# Tuning a minibinder for a cyanobacterial acetyltransferase

The target is a GNAT family N-acetyltransferase from Cyanophyceae, possibly one domain of the full protein: MLIRNYQVSDAKAVIDVYKNAIMEIASEAYDRKQVEIWSSYPKDIDQFTKRLRMGITLVAVDGNNIAAFGQLHPANHIDLLFTAKDYYRQGYATAIYQQLEDEALRQGVNCLYTEASRISKYFFLKQGFTIIEPETVLLRGVGFERFRMEKVI

The starting design is a 68-residue minibinder: QFIENYKKYTLEELKEKFRNSGHPAHLNYKFLQQLLKEGKITEEQFEDFYFSDFEEALEKAYEIAKSQ

Predicted starting complex, target first:
């Protein structure tokens, strides 16, 4: 398992991981309208590629495959954390998360924050996060539950 | 409260408040929700901004809101 900084040449592979992870999460936990809305993003590939260069974005690599990626942006916020379907439950998300936490500690951060999905909240609970508040986001009148979570580090 | 009074702040002041809050994506959602309620952005803009980087979304939404 190699973890390194995201590079622009990774963009297509990372976007594939992102879209496929959302399709898996949506099919297990969300209805057809929710899947339709969420899976339509990102609509602008260049904009998403630009987003991946913000803060600190890490990729976990297995041979020629990107197994997972995660982003710390700003230094106290886990903005993105996704694992490719074929790499689930193999420690890739944990390894990426741990390096993002180490970087936050290095920058003097004492509390990490994230907004977890119904599925990813269990991952963050296992990492020692606590749920502060559930929140329902309305998109086209369709509700998307998420969880504001934090961890003292 | 500062989200309700966003017009009192420059964009850079709002960015700093969001970064220092610890919950920048939550605050961005509340800001977008308020602009939608005020009729300053469309539902399509709201959705696109929600799925964007929250600082980029804040910048675009703030510029739209101030221009009206």
């Amino acid at each position: 398992m190699l973890i390194r900084n995201y590079q622009v040449s990774d963009a297509k592979a990372v976007i594939d991981v992102y879209k496929n992870a959302i399709m898996e999460i949506a099919s297990e936990a969300y209805d057809r309208k929710q899947v339709e809305i969420w899976s339509s993003y990102p609509k602008d590939i260049d904009q998403f590629t630009k987003r991946l260069r913000m803060g600190i974005t890490l990729v976990a690599v297995d041979g020629n495959n990107i197994a997972a990626f995660g982003q710390l942006h700003p230094a106290n916020h886990i903005d993105l954390l996704f694992t490719a379907k074929d790499y689930y439950r193999q420690g890739y998300a944990t390894a990426i998360y741990q390096q993002l936490e180490d970087e936050a500690l290095r920058q003097g951060v004492n509390c990490l924050y994230t907004e977890a999905s119904r599925i990813s909240k269990y991952f963050f609970l296992k990492q020692g996060f606590t749920i502060i508040e559930p929140e329902t986001v309305l998109l086209r009148g369709v509700g998307f539950e998420r969880f504001r979570m934090e961890k003292v580090i | 409260q500062f989200i309700e009074n966003y017009k009192k702040y420059t964009l850079e002041e709002l960015k700093e408040k969001f970064r220092n809050s610890g919950h920048p994506a939550h605050l961005n959602y509340k800001f977008l929700q308020q602009l939608l309620k005020e009729g300053k952005i469309t539902e399509e803009q709201f959705e696109d901004f929600y799925f964007s980087d929250f600082e980029e979304a804040l910048e675009k939404a703030y510029e739209i809101a101030k221009s009206q």

The site spans the target's helical residues W38, Q47 and R51, loop residues Y41 and R140, and strand residues including H73, P74, Y113, E135 to L139, R146 and R148. The binder meets it with helices 3, 4 and 5 and nearby loops.

Every structure and binding effect here is computed, not measured. Each mutant is built on and compared with the best design so far, called the template.

## 1. F46Y and Y50F

In binder helix 4, F46 rests on the target's L139, while Y50 lies against its V137 and L139 and hydrogen-bonds to its R146. Computed against the start, the pair is positive for binding and becomes the template.

Y46 hydrogen-bonds to the backbone of target L138, and F50 keeps the packing without the R146 bond. A hydroxyl may be more useful at 46 than beside these greasy side chains at 50.

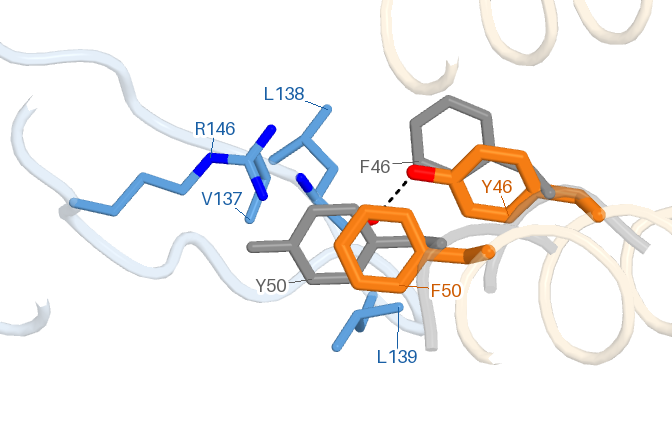
Y50F and F46Y near target V137, L138, L139 and R146, with old side chains gray, new ones orange and target residues blue. In every panel, a dashed line is a polar contact in that particular model; some don't hold up in repeat predictions, and the text doesn't count them.

## 2. H26F, F51I and F54L

Binder H26 hydrogen-bonds to target E135 and touches R148. F51 sits against the target's Y41 and L139, and F54 against its H73 and P74. This variant is predicted to bind worse and is dropped.

F26 finds no lasting partner, I51 retains only target Y41, and L54 shifts to target P74 and H77. Lost polar bonding and smaller hydrophobic side chains could both contribute.

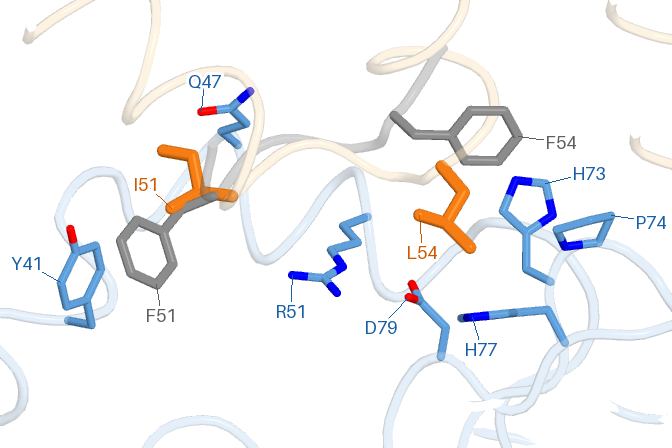
F51I and F54L near target Y41, R51, H73, P74 and H77.

## 3. G22I, H26K and F51V

The binder's loop residue G22 grazes target N76, H77 and Y113. H26 bonds to target E135, and F51 contacts target Y41 and L139. Predicted binding moves sharply downward.

The model cannot place this mutant reliably. Isoleucine may strain the loop, lysine may repel the target's arginines, or valine may be too small.

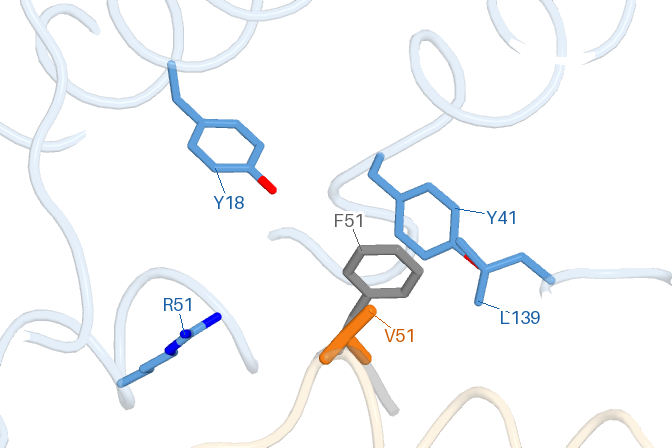
F51V near target Y18, Y41, R51 and L139.

## 4. H23Q and E55L

Binder H23, in a loop, leans on target R148, while E55 in helix 5 has no consistent contact. Against the template, the computed result is flat for binding, so neither substitution is kept.

Q23 accepts a hydrogen bond from target R148 and L55 remains unengaged. The new bond brings no evident net benefit.

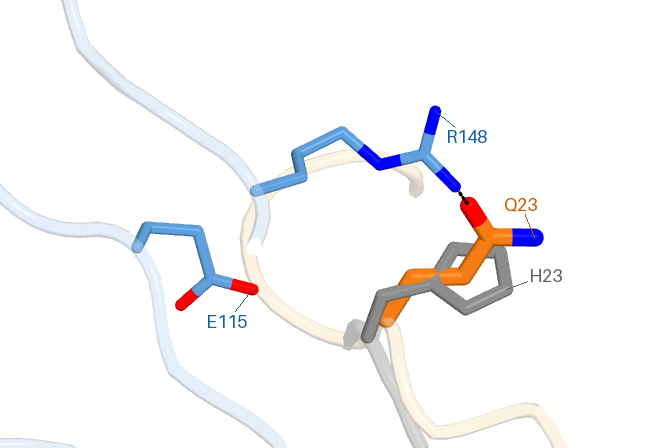
H23Q near target E115 and R148.

## 5. E43Q, E47R and D53N

Binder E43 brushes target R140. E47 hydrogen-bonds to the target's Y41 and forms salt bridges with its K43 and R140, while D53 touches its R51 and M54 and bonds to its H73. The variant is a drop, predicted to bind far worse.

No dependable pose emerges. Removing three acids and adding an arginine probably clashes with this positively charged surface.

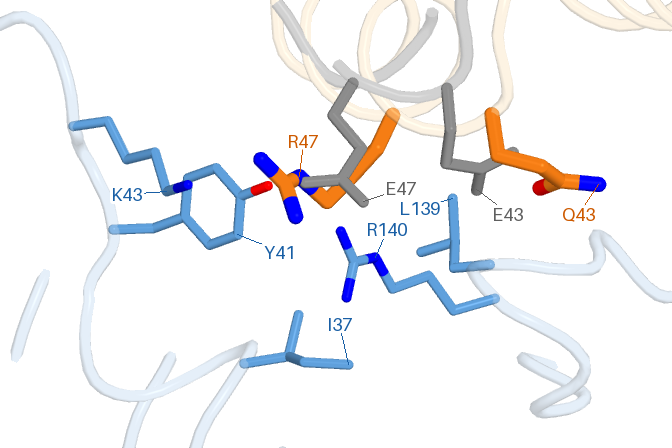
E47R and E43Q near target Y41, K43 and R140.

## 6. E47K and D48T

In helix 4, binder E47 pairs with target K43 and R140, and D48 only skims target Q47. The direction of predicted binding is steeply downward.

Again the placement is uncertain. The common thread with mutant 5 is a charge reversal at 47, which likely turns attraction into repulsion, though it is never tested alone.

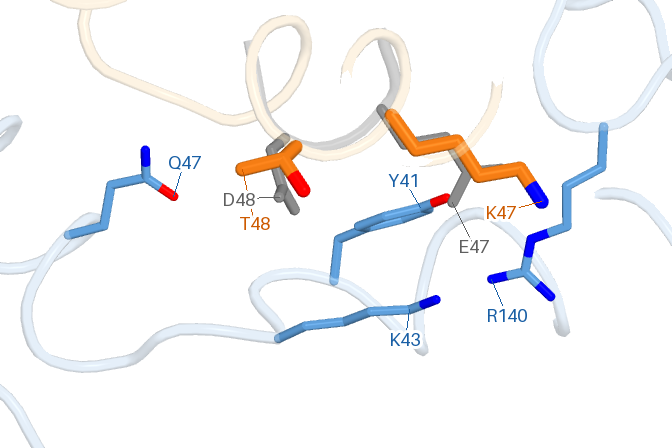
E47K and D48T, laid onto the earlier design's pose, near target Y41, K43, Q47 and R140.

## 7. Y29N, Q33Y and S52N

In binder helix 3, Y29 covers target V137 and Q33 just reaches target L138. The loop residue S52 hydrogen-bonds to target Q47. The computed effect is strongly negative for binding.

N29 bonds to the backbone of target T136, Y33 meets target L138, and N52 touches target Q47 without bonding. Binder E47 also loses its bridge to target K43. The new contacts apparently cannot replace the ring and bonds given up.

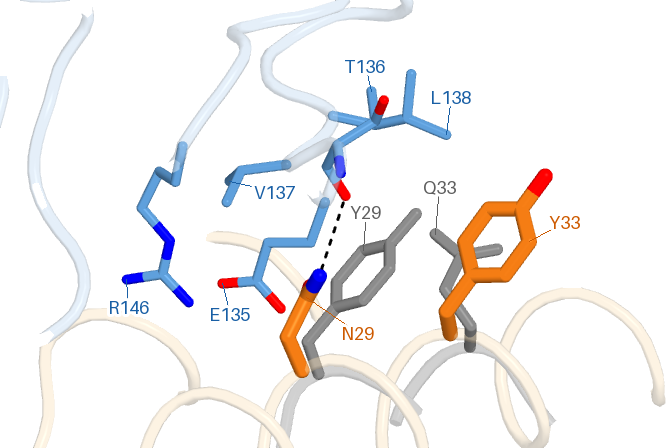
Y29N and Q33Y near target T136, V137 and L138.

## 8. A25V and E56D

Binder A25, in helix 3, touches target E115 and bonds through its backbone to target R146. E56, in helix 5, forms a salt bridge with target K50. This variant is a keeper, predicted to bind better, and is the new template.

V25 settles against target H77, binder G22 gains a backbone bond to target N76, and D56 has no stable partner. Valine may seat this end of the helix better, although several contacts are also lost.

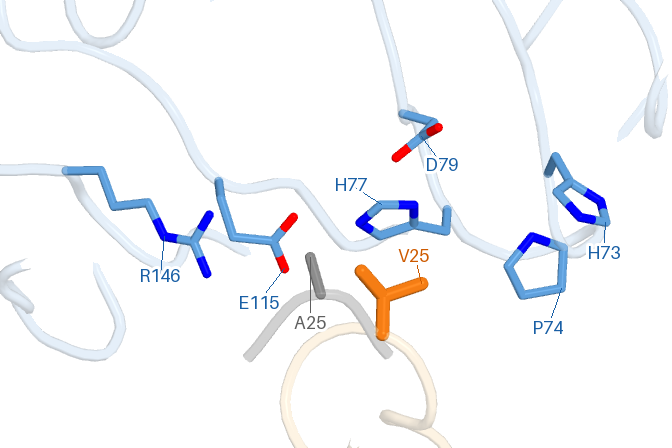
A25V near target H77, E115 and R146.

## 9. V25A and Y46F

Binder V25 contacts target H77, and Y46 bonds to the backbone of target L138. With both reverted, predicted binding heads downward and the template stands.

A25 returns to target E115 and R146, F46 returns to target L139, and binder G22 loses its bond to target N76. This supports valine at 25, tyrosine at 46, or both.

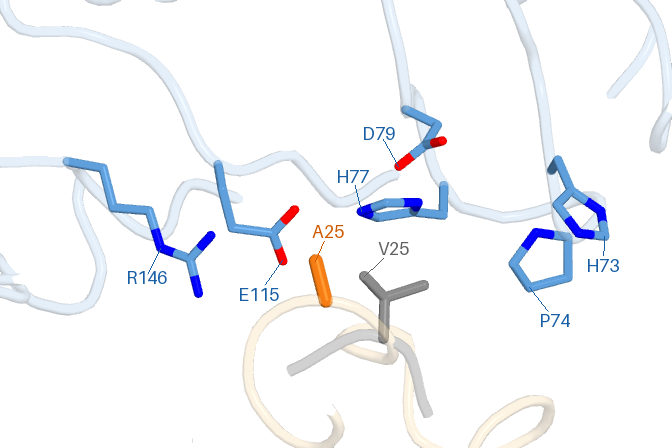
V25A near target H77, E115 and R146.

## 10. Y46F and F50Y

Binder Y46 bonds to the target's L138 backbone, and F50 lies on its V137 and L139. Computed against the template, the swap is strongly negative for binding.

F46 loses the backbone bond, while Y50 regains one to target R146. This mirrors mutant 1 and supports the Y46/F50 pairing, though the contacts hardly explain so large a fall.

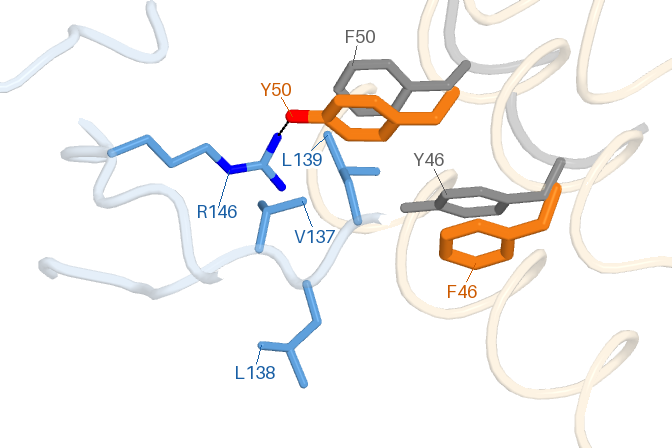
F50Y and Y46F near target V137, L138, L139 and R146.

## 11. E4K, H23Q and F54Y

Binder E4, in helix 1, makes no regular target contact. H23 now rests on target Y113, and F54 on target H73 and P74. The variant is predicted to bind better and takes over as template.

Q23 keeps target Y113 and bonds to R148, Y54 stays on target P74, and K4 remains unengaged. Binder Y46 loses its backbone bond, so that bond seems dispensable. Because H23Q brought no gain in mutant 4, the benefit may depend on its companions or the changed template.

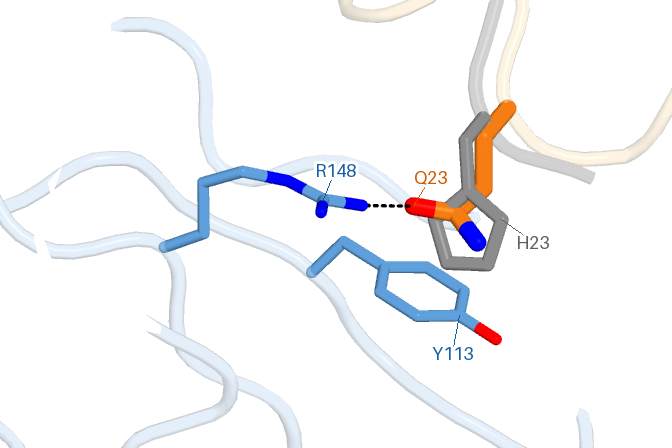
H23Q near target Y113 and R148.

## 12. I3V and H26R

Binder I3 sits in a loop with no persistent target contact, while H26 now hydrogen-bonds to target R148. Predicted binding shows no clear direction, and the template stays.

V3 is also unengaged. R26 forms salt bridges with the target's E133 and E135 but approaches its R146 and R148, so attraction and repulsion may cancel.

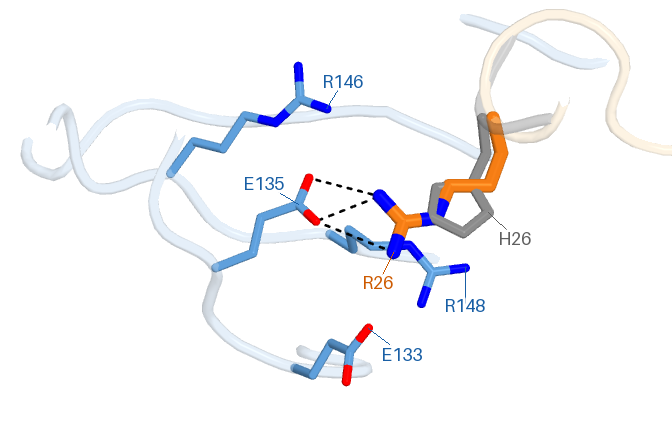
H26R near target E133, E135, R146 and R148.

## 13. Q23M and Y46R

Binder Q23 touches target Y113 and bonds to R148, while Y46 lightly contacts target V137 to L139. The computed outcome is negative for binding.

M23 keeps the packing but loses the bond. R46 bonds to the target's L138 backbone, yet binder E47 loses its bridge to target R140. The added positive charge may disturb that pairing.

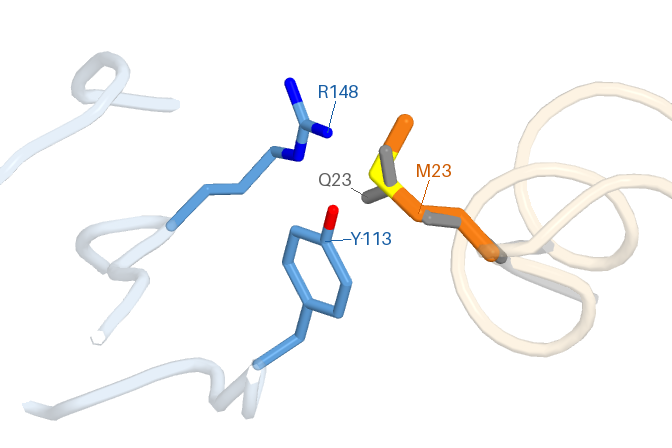
Q23M near target Y113 and R148.

## 14. E43D and F51I

Binder E43 hydrogen-bonds to the backbone of target R140 and G141, and F51 nestles against target W38, Y41 and L139. This variant is dropped, with weaker predicted binding.

D43 loses its bonds, and I51 keeps only Y41 of those three partners, plus a backbone bond to target R51. Both side chains probably lack the necessary reach.

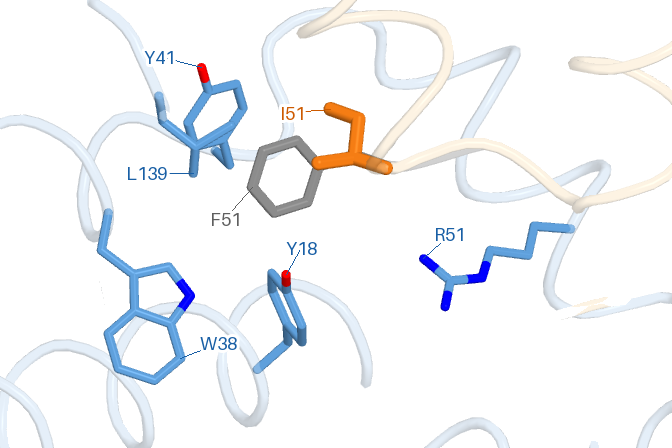
F51I near target W38, Y41, R51 and L139.

## 15. F18L and H26R

Binder F18, in helix 2, has no sustained target contact, and H26 bonds to target R148. Predicted binding turns sharply downward.

The pose changes, with R26 scarcely reaching target R146 and L18 still unengaged. Since H26R was tolerated in mutant 12, suspicion falls on F18L, which may weaken the binder's own fold.

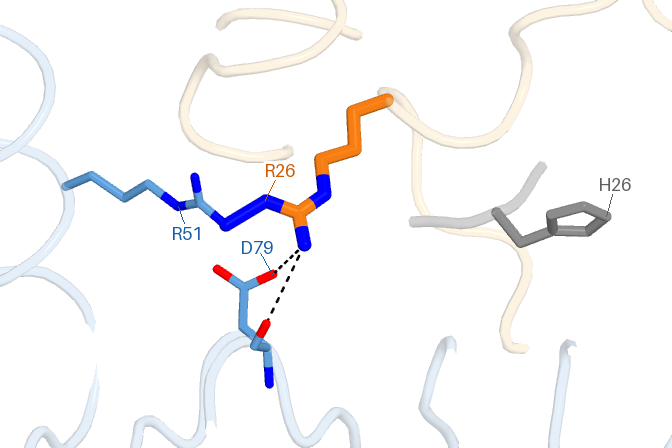
H26R, with the old binder laid onto the new pose, shown with target R51 and D79.

## 16. E43M, F50Q and D53G

Binder E43 bonds to the target's R140 and G141 backbone, F50 contacts its V137 and R146, and D53 touches its R51 and M54 and bonds to its H73. Against the template, the trio computes as negative for binding.

M43 disengages, Q50 keeps only target V137, and G53 merely grazes target R51. Binder E55 picks up target H73, but binder E47 loses its R140 bridge. Losing two acids and a ring likely outweighs the replacement bond.

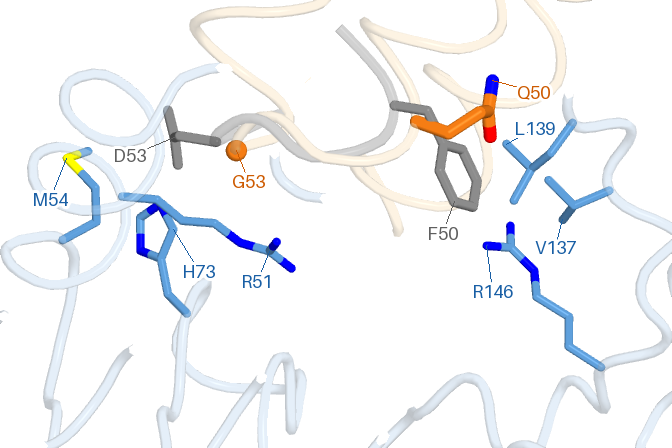
F50Q and D53G near target R51, M54, H73, V137 and R146.

## What this target wants

The best design is mutant 11, with a confidently modelled interface and far better predicted binding than the start: QFIKNYKKYTLEELKEKFRNSGQPVHLNYKFLQQLLKEGKITEEQYEDFFFSDYEDALEKAYEIAKSQ

It carries E4K, H23Q, A25V, F46Y, Y50F, F54Y and E56D.

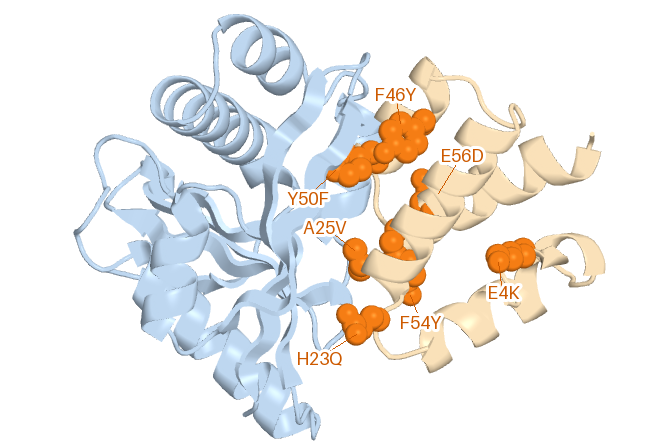
The final complex, with the target pale blue, the binder pale orange and side chains that differ from the start as orange spheres.

Substitutions always came in groups, so preferences at single positions are inferences. The predictions favor binder glutamates at 43 and 47 for the target's R140 loop and Y41, and aspartate at 53 beside its R51 and H73. They also favor aromatic rings: F51 against target W38, Y41 and L139, F50 and Y29 over target V137, Y54 on target P74, and tyrosine at 46 alongside F50.

Around the start of helix 3, the predictions favor glycine at 22, valine at 25 against target H77, and polar Q23 and H26 facing target R148. They argue against positive charge at binder position 47, smaller aliphatic side chains at 51, and trimming F18, even though it makes no steady contact with the target.